# Fitting a minibinder to a YdhG-like protein

The surface this binder covers spans a few strands and the short helices and loops around them, with tyrosines and a leucine alongside charged and polar side chains. It belongs to a YdhG-like domain-containing protein from Rhodobacterales. All structures and binding effects here come from computation, and none from the lab.

Target sequence: MIRPDGWAEVFGELPRTLAATAGKLDDLVRRTAPAAVTVAYPGYRSMSYGVGPRKNSEGAAYIAAHSRRVNLGFYRGVSLDDPEGILEGTGAALRHVKLSAADFDAAPLEALVAVAFAERRAALGRT

Starting binder, 64 residues: MVKVSIPESYIEDVFVFLMGKKVKPKYNKKTKRISFEVREKDIDKYKDDGQEIFTKVLKKYIIR

Predicted starting complex, target first:
């Protein structure tokens, strides 16, 4: 799969294991939400995925790079159905899953991505 | 305006703080820090769901 525009600016210098993790997460998000609009934010070390290009109102999920992990995050994660209890975070809305390798179980993450995009489409009247 | 330089471990907290603001942070690969400029009043009035912890973190990392 061809990576989104700006991928190298965000993830291109990660260690091999973390780069593979980020790539697998990108495959997961864009397979689950094929119409996702992607925006690179190198200053946040992140790639945003949304129903449109606006992070605040249209963003559904993001992939963020840290030195020792990659996070799959959800801007409005507090409102997502999380039956397996895998989301972390203490803020008003943002929740994430922390990943250090590409061996993660994809199915629960796919479910969260699908719900996050459905939530954003419904909130903005874009069904 | 003040400049903040904060460790990358706070990336998501910076996301939330800067949400809705027209501020473009920069990442320094060598120091592993995120930097940005905001008005001091934006820091002083920030509330993250009833906790003042990140406001204190922001003030700690203001640079001159």
């Amino acid at each position: 799969m061809i990576r989104p525009d700006g991928w190298a600016e965000v993830f291109g210098e990660l260690p091999r294991t973390l780069a593979a993790t980020a790539g697998k997460l990108d495959d997961l998000v864009r397979r689950t939400a094929p119409a996702a609009v992607t925006v690179a934010y190198p200053g946040y070390r992140s790639m945003s995925y949304g129903v449109g290009p606006r992070k605040n109102s249209e963003g559904a999920a993001y992939i963020a790079a840290h030195s020792r992990r990659v996070n799959l995050g959800f801007y409005r994660g507090v409102s997502l159905d999380d039956p397996e209890g895998i989301l972390e975070g203490t803020g008003a809305a943002l929740r994430h899953v922390k990943l250090s390798a590409a061996d993660f179980d994809a199915a629960p993450l796919e479910a969260l991505v699908a719900v996050a995009f459905a939530e954003r489409r419904a909130a903005l009247g874009r069904t | 305006m003040v400049k903040v330089s904060i460790p990358e471990s706070y990336i998501e907290d910076v996301f939330v703080f800067l949400m809705g603001k027209k501020v473009k942070p920069k990442y320094n690969k060598k120091t592993k820090r995120i930097s940005f400029e905001v008005r001091e009043k934006d820091i002083d009035k920030y509330k993250d769901d009833g906790q003042e912890i990140f406001t204190k973190v922001l003030k700690k990392y203001i640079i001159r």

The binder lays its first helix across target Y44, R45, Y62, H66 and L94, while the following loop and strand reach Y44 and R45. Each variant is made from, and compared with, the best design so far, which I call the template. Edits are always to the binder.

## Helix 1 and the target's polar patch

Computationally, the binder carrying S9K+I11L+V16D binds far better than the starting design. The pose shifts: L11 keeps the isoleucine's contacts with target R45 and H66 but leaves Y44, K9 grazes S67 instead of H66, and D16 lies against L94 as the valine did. Binder E8 lets go of target S67, while binder E12 gains a salt bridge to R69 and settles against H66. That new charge pair plausibly helps, though no single edit can take the credit. All three carry forward as the template.

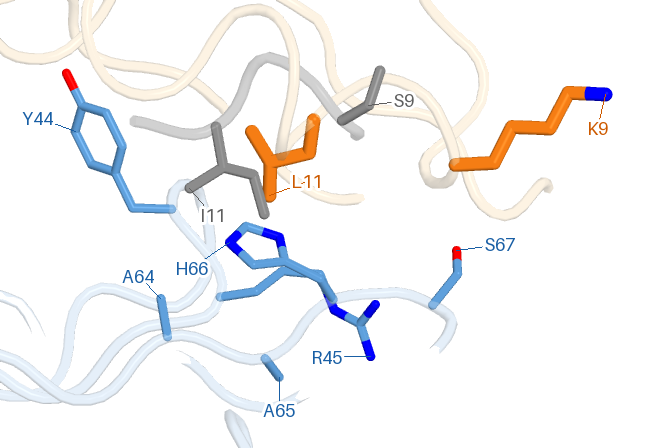
I11L and S9K near target Y44, R45, H66 and S67, with old side chains gray, new ones orange and target residues blue. In every panel, a dashed line is a polar contact in that particular model; the text follows the consensus of the predictions, so the two can differ.

Predicted binding for L11F+E12G+Y27F is far weaker than for the template, with no reliable pose. Glycine removes the carboxylate that pairs with target R69 and hydrogen bonds to N71, and it tends to destabilize helices. The other edits put a ring where leucine meets target R45 and H66, and take the hydroxyl off the tyrosine beside R45. Any of these could matter.

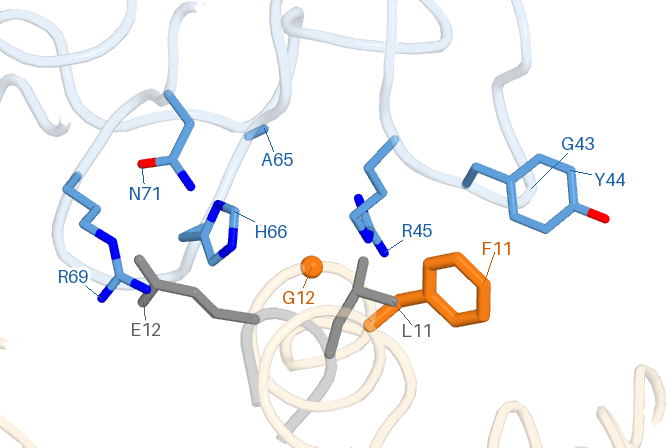
L11F and E12G beside target R45, H66, R69 and N71.

Next is E12Y+V23L+K29Y, whose modelled binding is much weaker than the template's. No convincing complex emerges. Binder V23 holds target Y44 through the backbone and K29 only brushes E9 and E13, so I suspect E12Y most: tyrosine is bulky and has no charge to offer target R69.

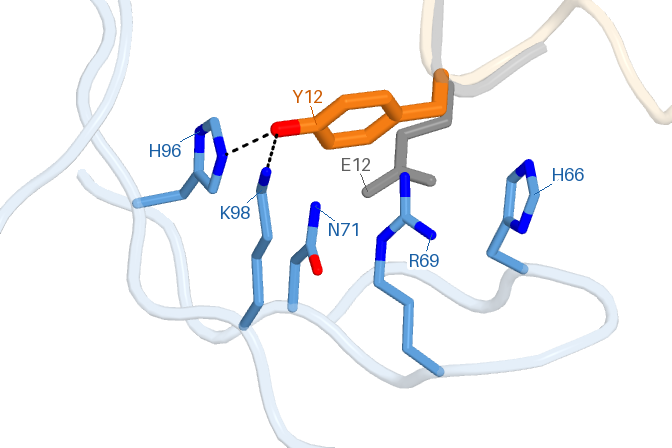
E12Y among target H66, R69, N71 and K98.

## Around target Y44 and R45

It would seem that M19D+K22I+P25F leaves predicted affinity far lower, and the pose becomes uncertain. In the template, M19 nestles among target Y44, K55, Y75 and L94, K22 rests on N56, and P25 sits against G43 and Y44. A short, charged aspartate looks ill suited to the methionine's largely greasy surroundings, and phenylalanine may crowd the proline's spot.

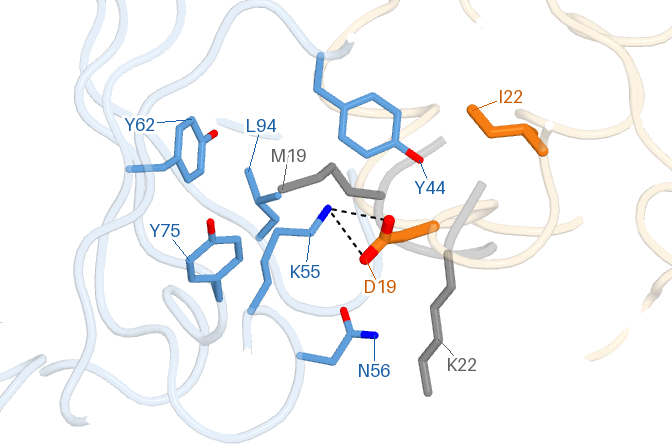
M19D and K22I with target Y44, K55, N56, Y75 and L94.

With E8R+E12Y, the computed binding falls far below the template's, leaving no dependable pose. Both glutamates form salt bridges in the template, E8 to target R45 and E12 to R69. This variant removes both and brings a positive charge near R45, so an electrostatic mismatch is a reasonable reading.

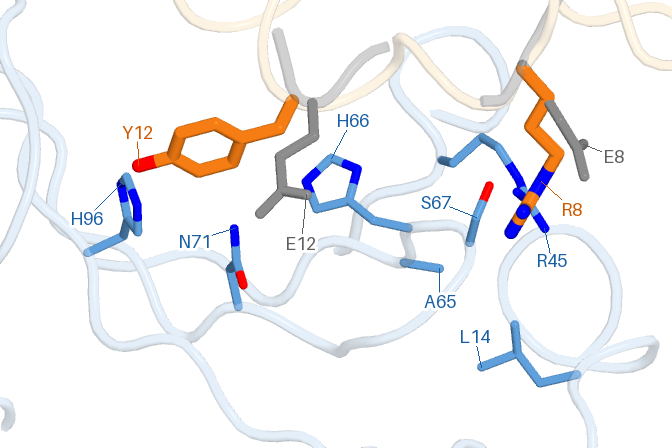
E8R and E12Y laid onto the template's pose, near target R45, H66, S67 and N71.

Binding strength for V23I+F54L is predicted to be higher than for the template. I23 keeps the valine's backbone hydrogen bond to target Y44, and position 54, in helix 3, has no lasting target contact either way. Binder M19 gains a backbone hydrogen bond to Y44. Perhaps the binder's own packing adjusts, but the contacts don't show which edit is responsible. This pair joins the template.

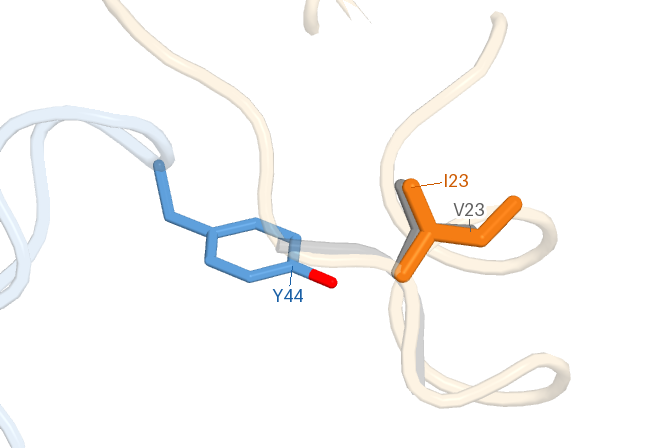
V23I next to target Y44.

For E8R+F15L+M19I, the modelled binding is far weaker than the new template's, and no pose can be trusted. Binder F15 spreads its ring across target Y44, Y62, A64, H66 and L94, a space leucine would probably underfill. Isoleucine also shortens the reach of position 19, and arginine replaces the salt bridge to target R45 with a like charge.

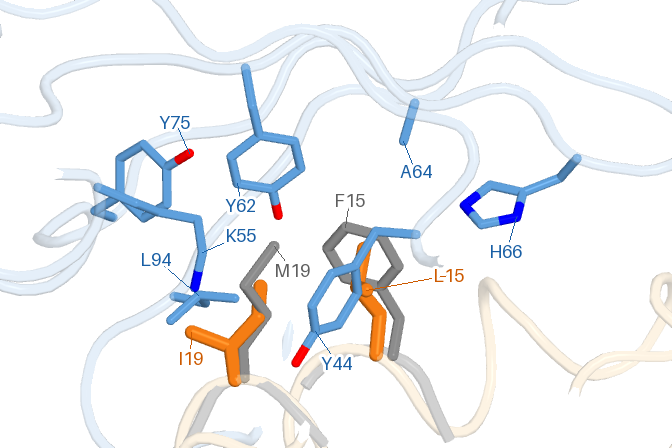
F15L and M19I laid onto the template's pose, among target Y44, Y62, H66, Y75 and L94.

L11K+F15L+P25L appears to leave predicted affinity much lower, again without a credible pose. Besides losing the ring at 15, it puts a positive lysine where leucine lies against target R45 and H66, and swaps the compact proline beside G43 and Y44 for something larger. F15L recurs, but never alone, so its share is unknown.

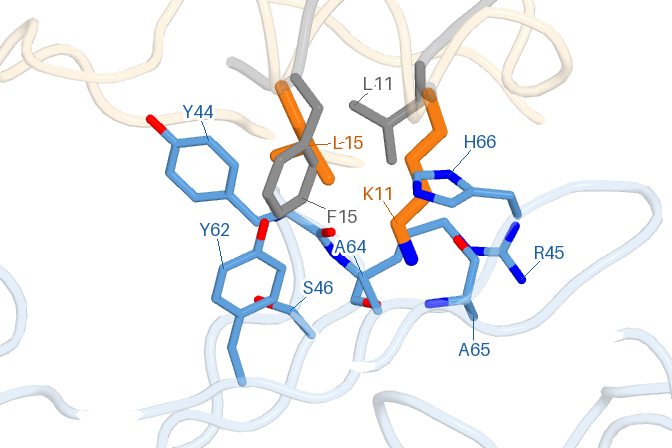
F15L and L11K laid onto the template's pose, with target Y44, R45, Y62 and H66.

In the prediction, the binder carrying L11M+Y27S compares very unfavorably with the template. M11 touches target Y44 and R45 but no longer H66, and S27 merely skims P42 and G43 where the tyrosine lay against R45. Binder K29 gains a hydrogen bond to the backbone of target E9, but binder E12 loses its bond to N71, and F15 and D16 come off L94. I infer that the helix is less well seated.

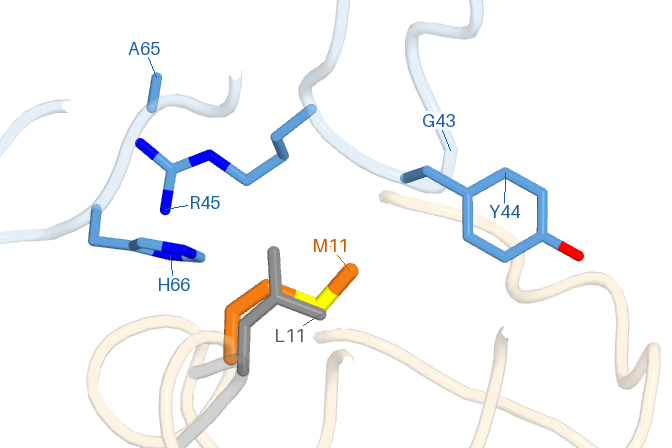
L11M near target Y44, R45 and H66.

Computed binding strength for M19V+I34Q looks level with the template's. V19 still touches target Y44, Y75 and L94, though it gives up K55 and the backbone bond to Y44. In strand 3, Q34 trades contact with target R45 for a hydrogen bond to the backbone of G43. Smaller gains and losses elsewhere seem to cancel, and the template stays. Position 19 can evidently take a smaller hydrophobic residue, at least in this pairing.

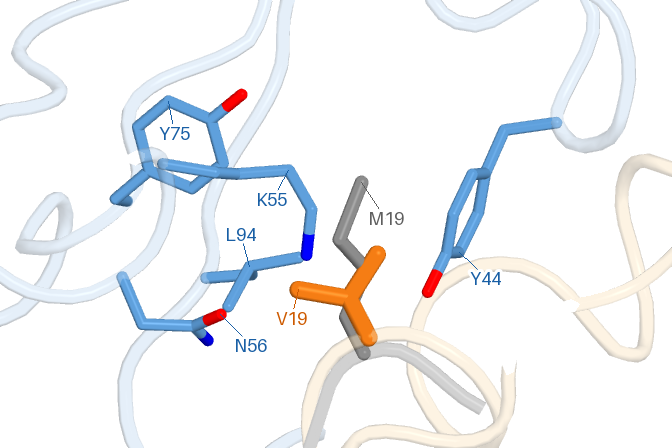
M19V among target Y44, K55, Y75 and L94.

The P25K+Y27F variant comes next, and its predicted binding is far weaker than the template's. Its placement on the target is unresolved. Lysine puts a long, charged chain where proline fits against target G43 and Y44, and it frees the loop backbone. Phenylalanine keeps the ring that meets target R45 but lacks the hydroxyl. The two effects can't be separated.

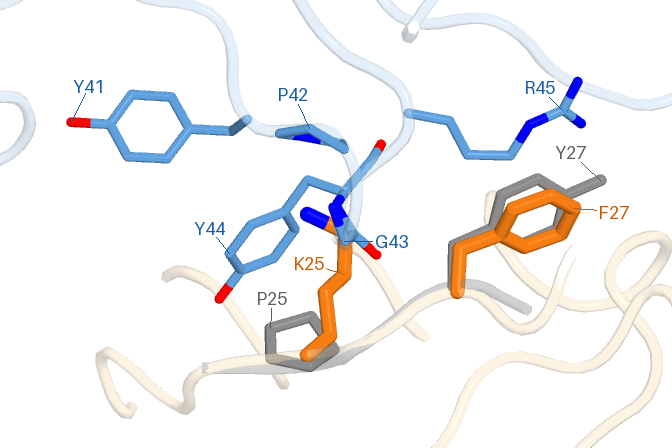
P25K and Y27F laid onto the template's pose, beside target P42, G43, Y44 and R45.

It seems that E8H+L11E leaves modelled affinity far lower, with no settled pose. Moving the acid from 8 to 11 keeps a negative charge near target R45, but that apparently isn't enough. Leucine offers a nonpolar surface to R45 and H66, and a glutamate there may be costly to shield from water.

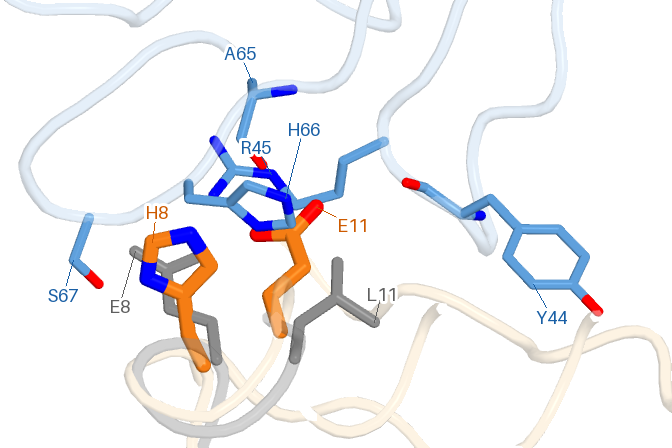
L11E and E8H laid onto the template's pose, near target R45, H66 and S67.

Computationally, M19R+K22W+Y27W binds much less well than the template, in a shifted pose. R19 leaves the methionine's site among target Y44, K55, Y75 and L94 for A93, and W22 finds no stable replacement for the contact with N56. W27 still lies against target R45. Binder E8 regains hydrogen bonds to target S67, but binder L11 leaves R45 and E12 pulls away from H66 and R69, partly undoing the first variant's rearrangement.

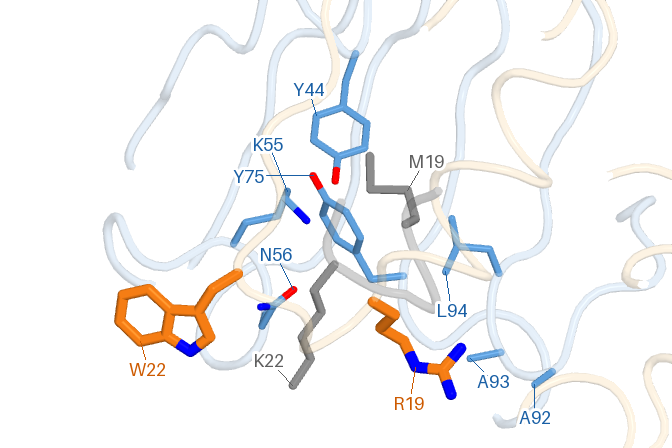
M19R and K22W with target Y44, N56, Y75, A93 and L94.

## The start of helix 1 and the neighboring loop and strands

Predicted binding strength for E8T+K9E is about level with the template's. T8 touches target R45 without a salt bridge, and E9 grazes S67 just as the lysine did. Binder Y27 and K32 pick up a hydrogen bond and a salt bridge, respectively, to target E13, while binder F15 leaves L94 and L18 leaves Y44. So the charge pair at 8 looks dispensable here, possibly because E13 compensates. The template is unchanged.

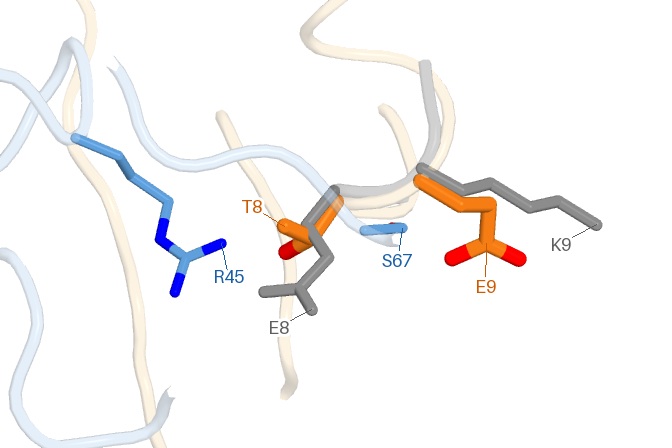
E8T and K9E near target R45 and S67.

As for K9S+L11V, its computed binding is far weaker than the template's, and it yields no reliable pose. Position 9 hardly meets target S67, and it has already held serine and glutamate in designs that dock. That points toward L11V. Valine is shorter than leucine and less comfortable in a helix, so it may fail to reach target R45 and H66.

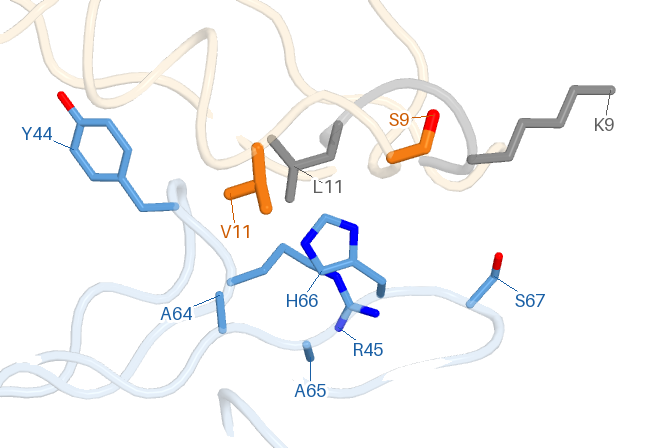
L11V and K9S with target Y44, R45, H66 and S67.

L18V+Y27M+I34V would seem to leave predicted affinity much lower, with the docking uncertain. In the template, L18 lies against target Y44 and shares a backbone hydrogen bond with it, while Y27 and I34 both touch R45. Shortening two side chains and removing a ring probably thins the cover over these adjacent target residues, even though all the replacements are hydrophobic.

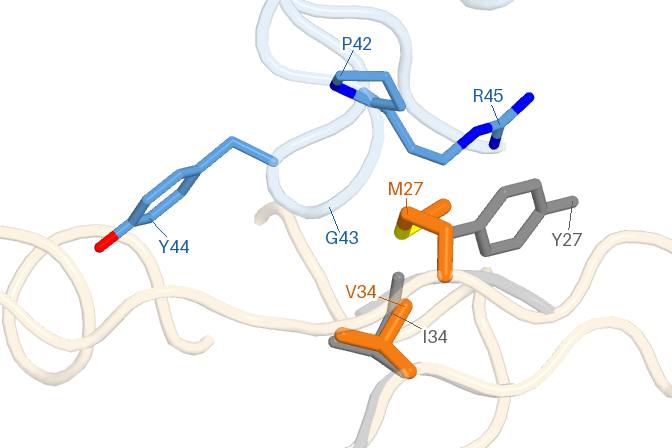
Y27M and I34V laid onto the template's pose, beside target P42, G43, Y44 and R45.

In the model, the binder carrying E8D+P25T binds comparably to the template. D8 keeps the salt bridge to target R45. T25 keeps the proline's contacts with G43 and Y44 and adds a hydrogen bond to the G43 backbone. Binder M19 gains target Y62 but loses its backbone bond to Y44. Threonine's small size may be why it fits where phenylalanine, leucine and lysine all appear in much weaker variants. These edits are not carried forward.

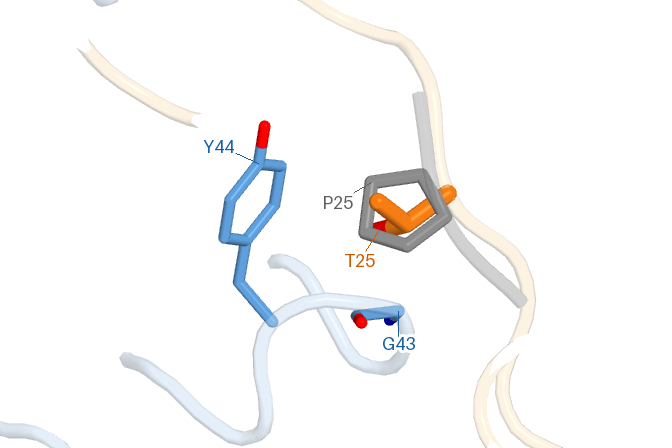
P25T against target G43 and Y44.

## The whole interface

The best design overall is the starting binder with S9K+I11L+V16D+V23I+F54L. It is predicted to bind far better than the start, with a confidently modelled interface.

Final sequence: MVKVSIPEKYLEDVFDFLMGKKIKPKYNKKTKRISFEVREKDIDKYKDDGQEILTKVLKKYIIR

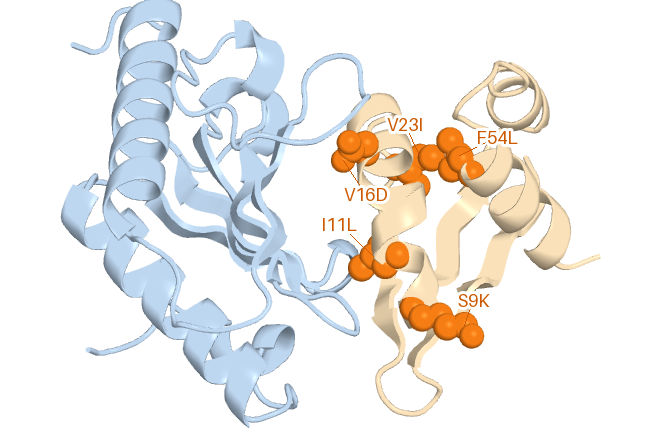
The final complex, with the target pale blue, the binder pale orange and side chains that differ from the start as orange spheres.

Since every variant combines edits, what this target wants at each position is an inference. The predictions favor a hydrophobic face on binder helix 1: leucine at 11 against target R45 and H66, phenylalanine at 15 between Y44, Y62, H66 and L94, leucine at 18 on Y44, and methionine or valine at 19 toward Y75 and L94. Beside that face they favor glutamate at 12, paired with target R69 and N71.

Beyond the helix, they favor backbone hydrogen bonding to target Y44, a compact proline or threonine at binder 25 against G43, and tyrosine at 27 on R45. There is more freedom at 8, where glutamate, aspartate and threonine all serve, at 9, and at 34, where glutamine is tolerated.

The changes to avoid, going by these predictions, are a positive charge at 8, a charged residue at 11 or 19, a bulky one at 25, loss of the acid at 12, and replacement of L11, F15 or Y27 even with a close relative.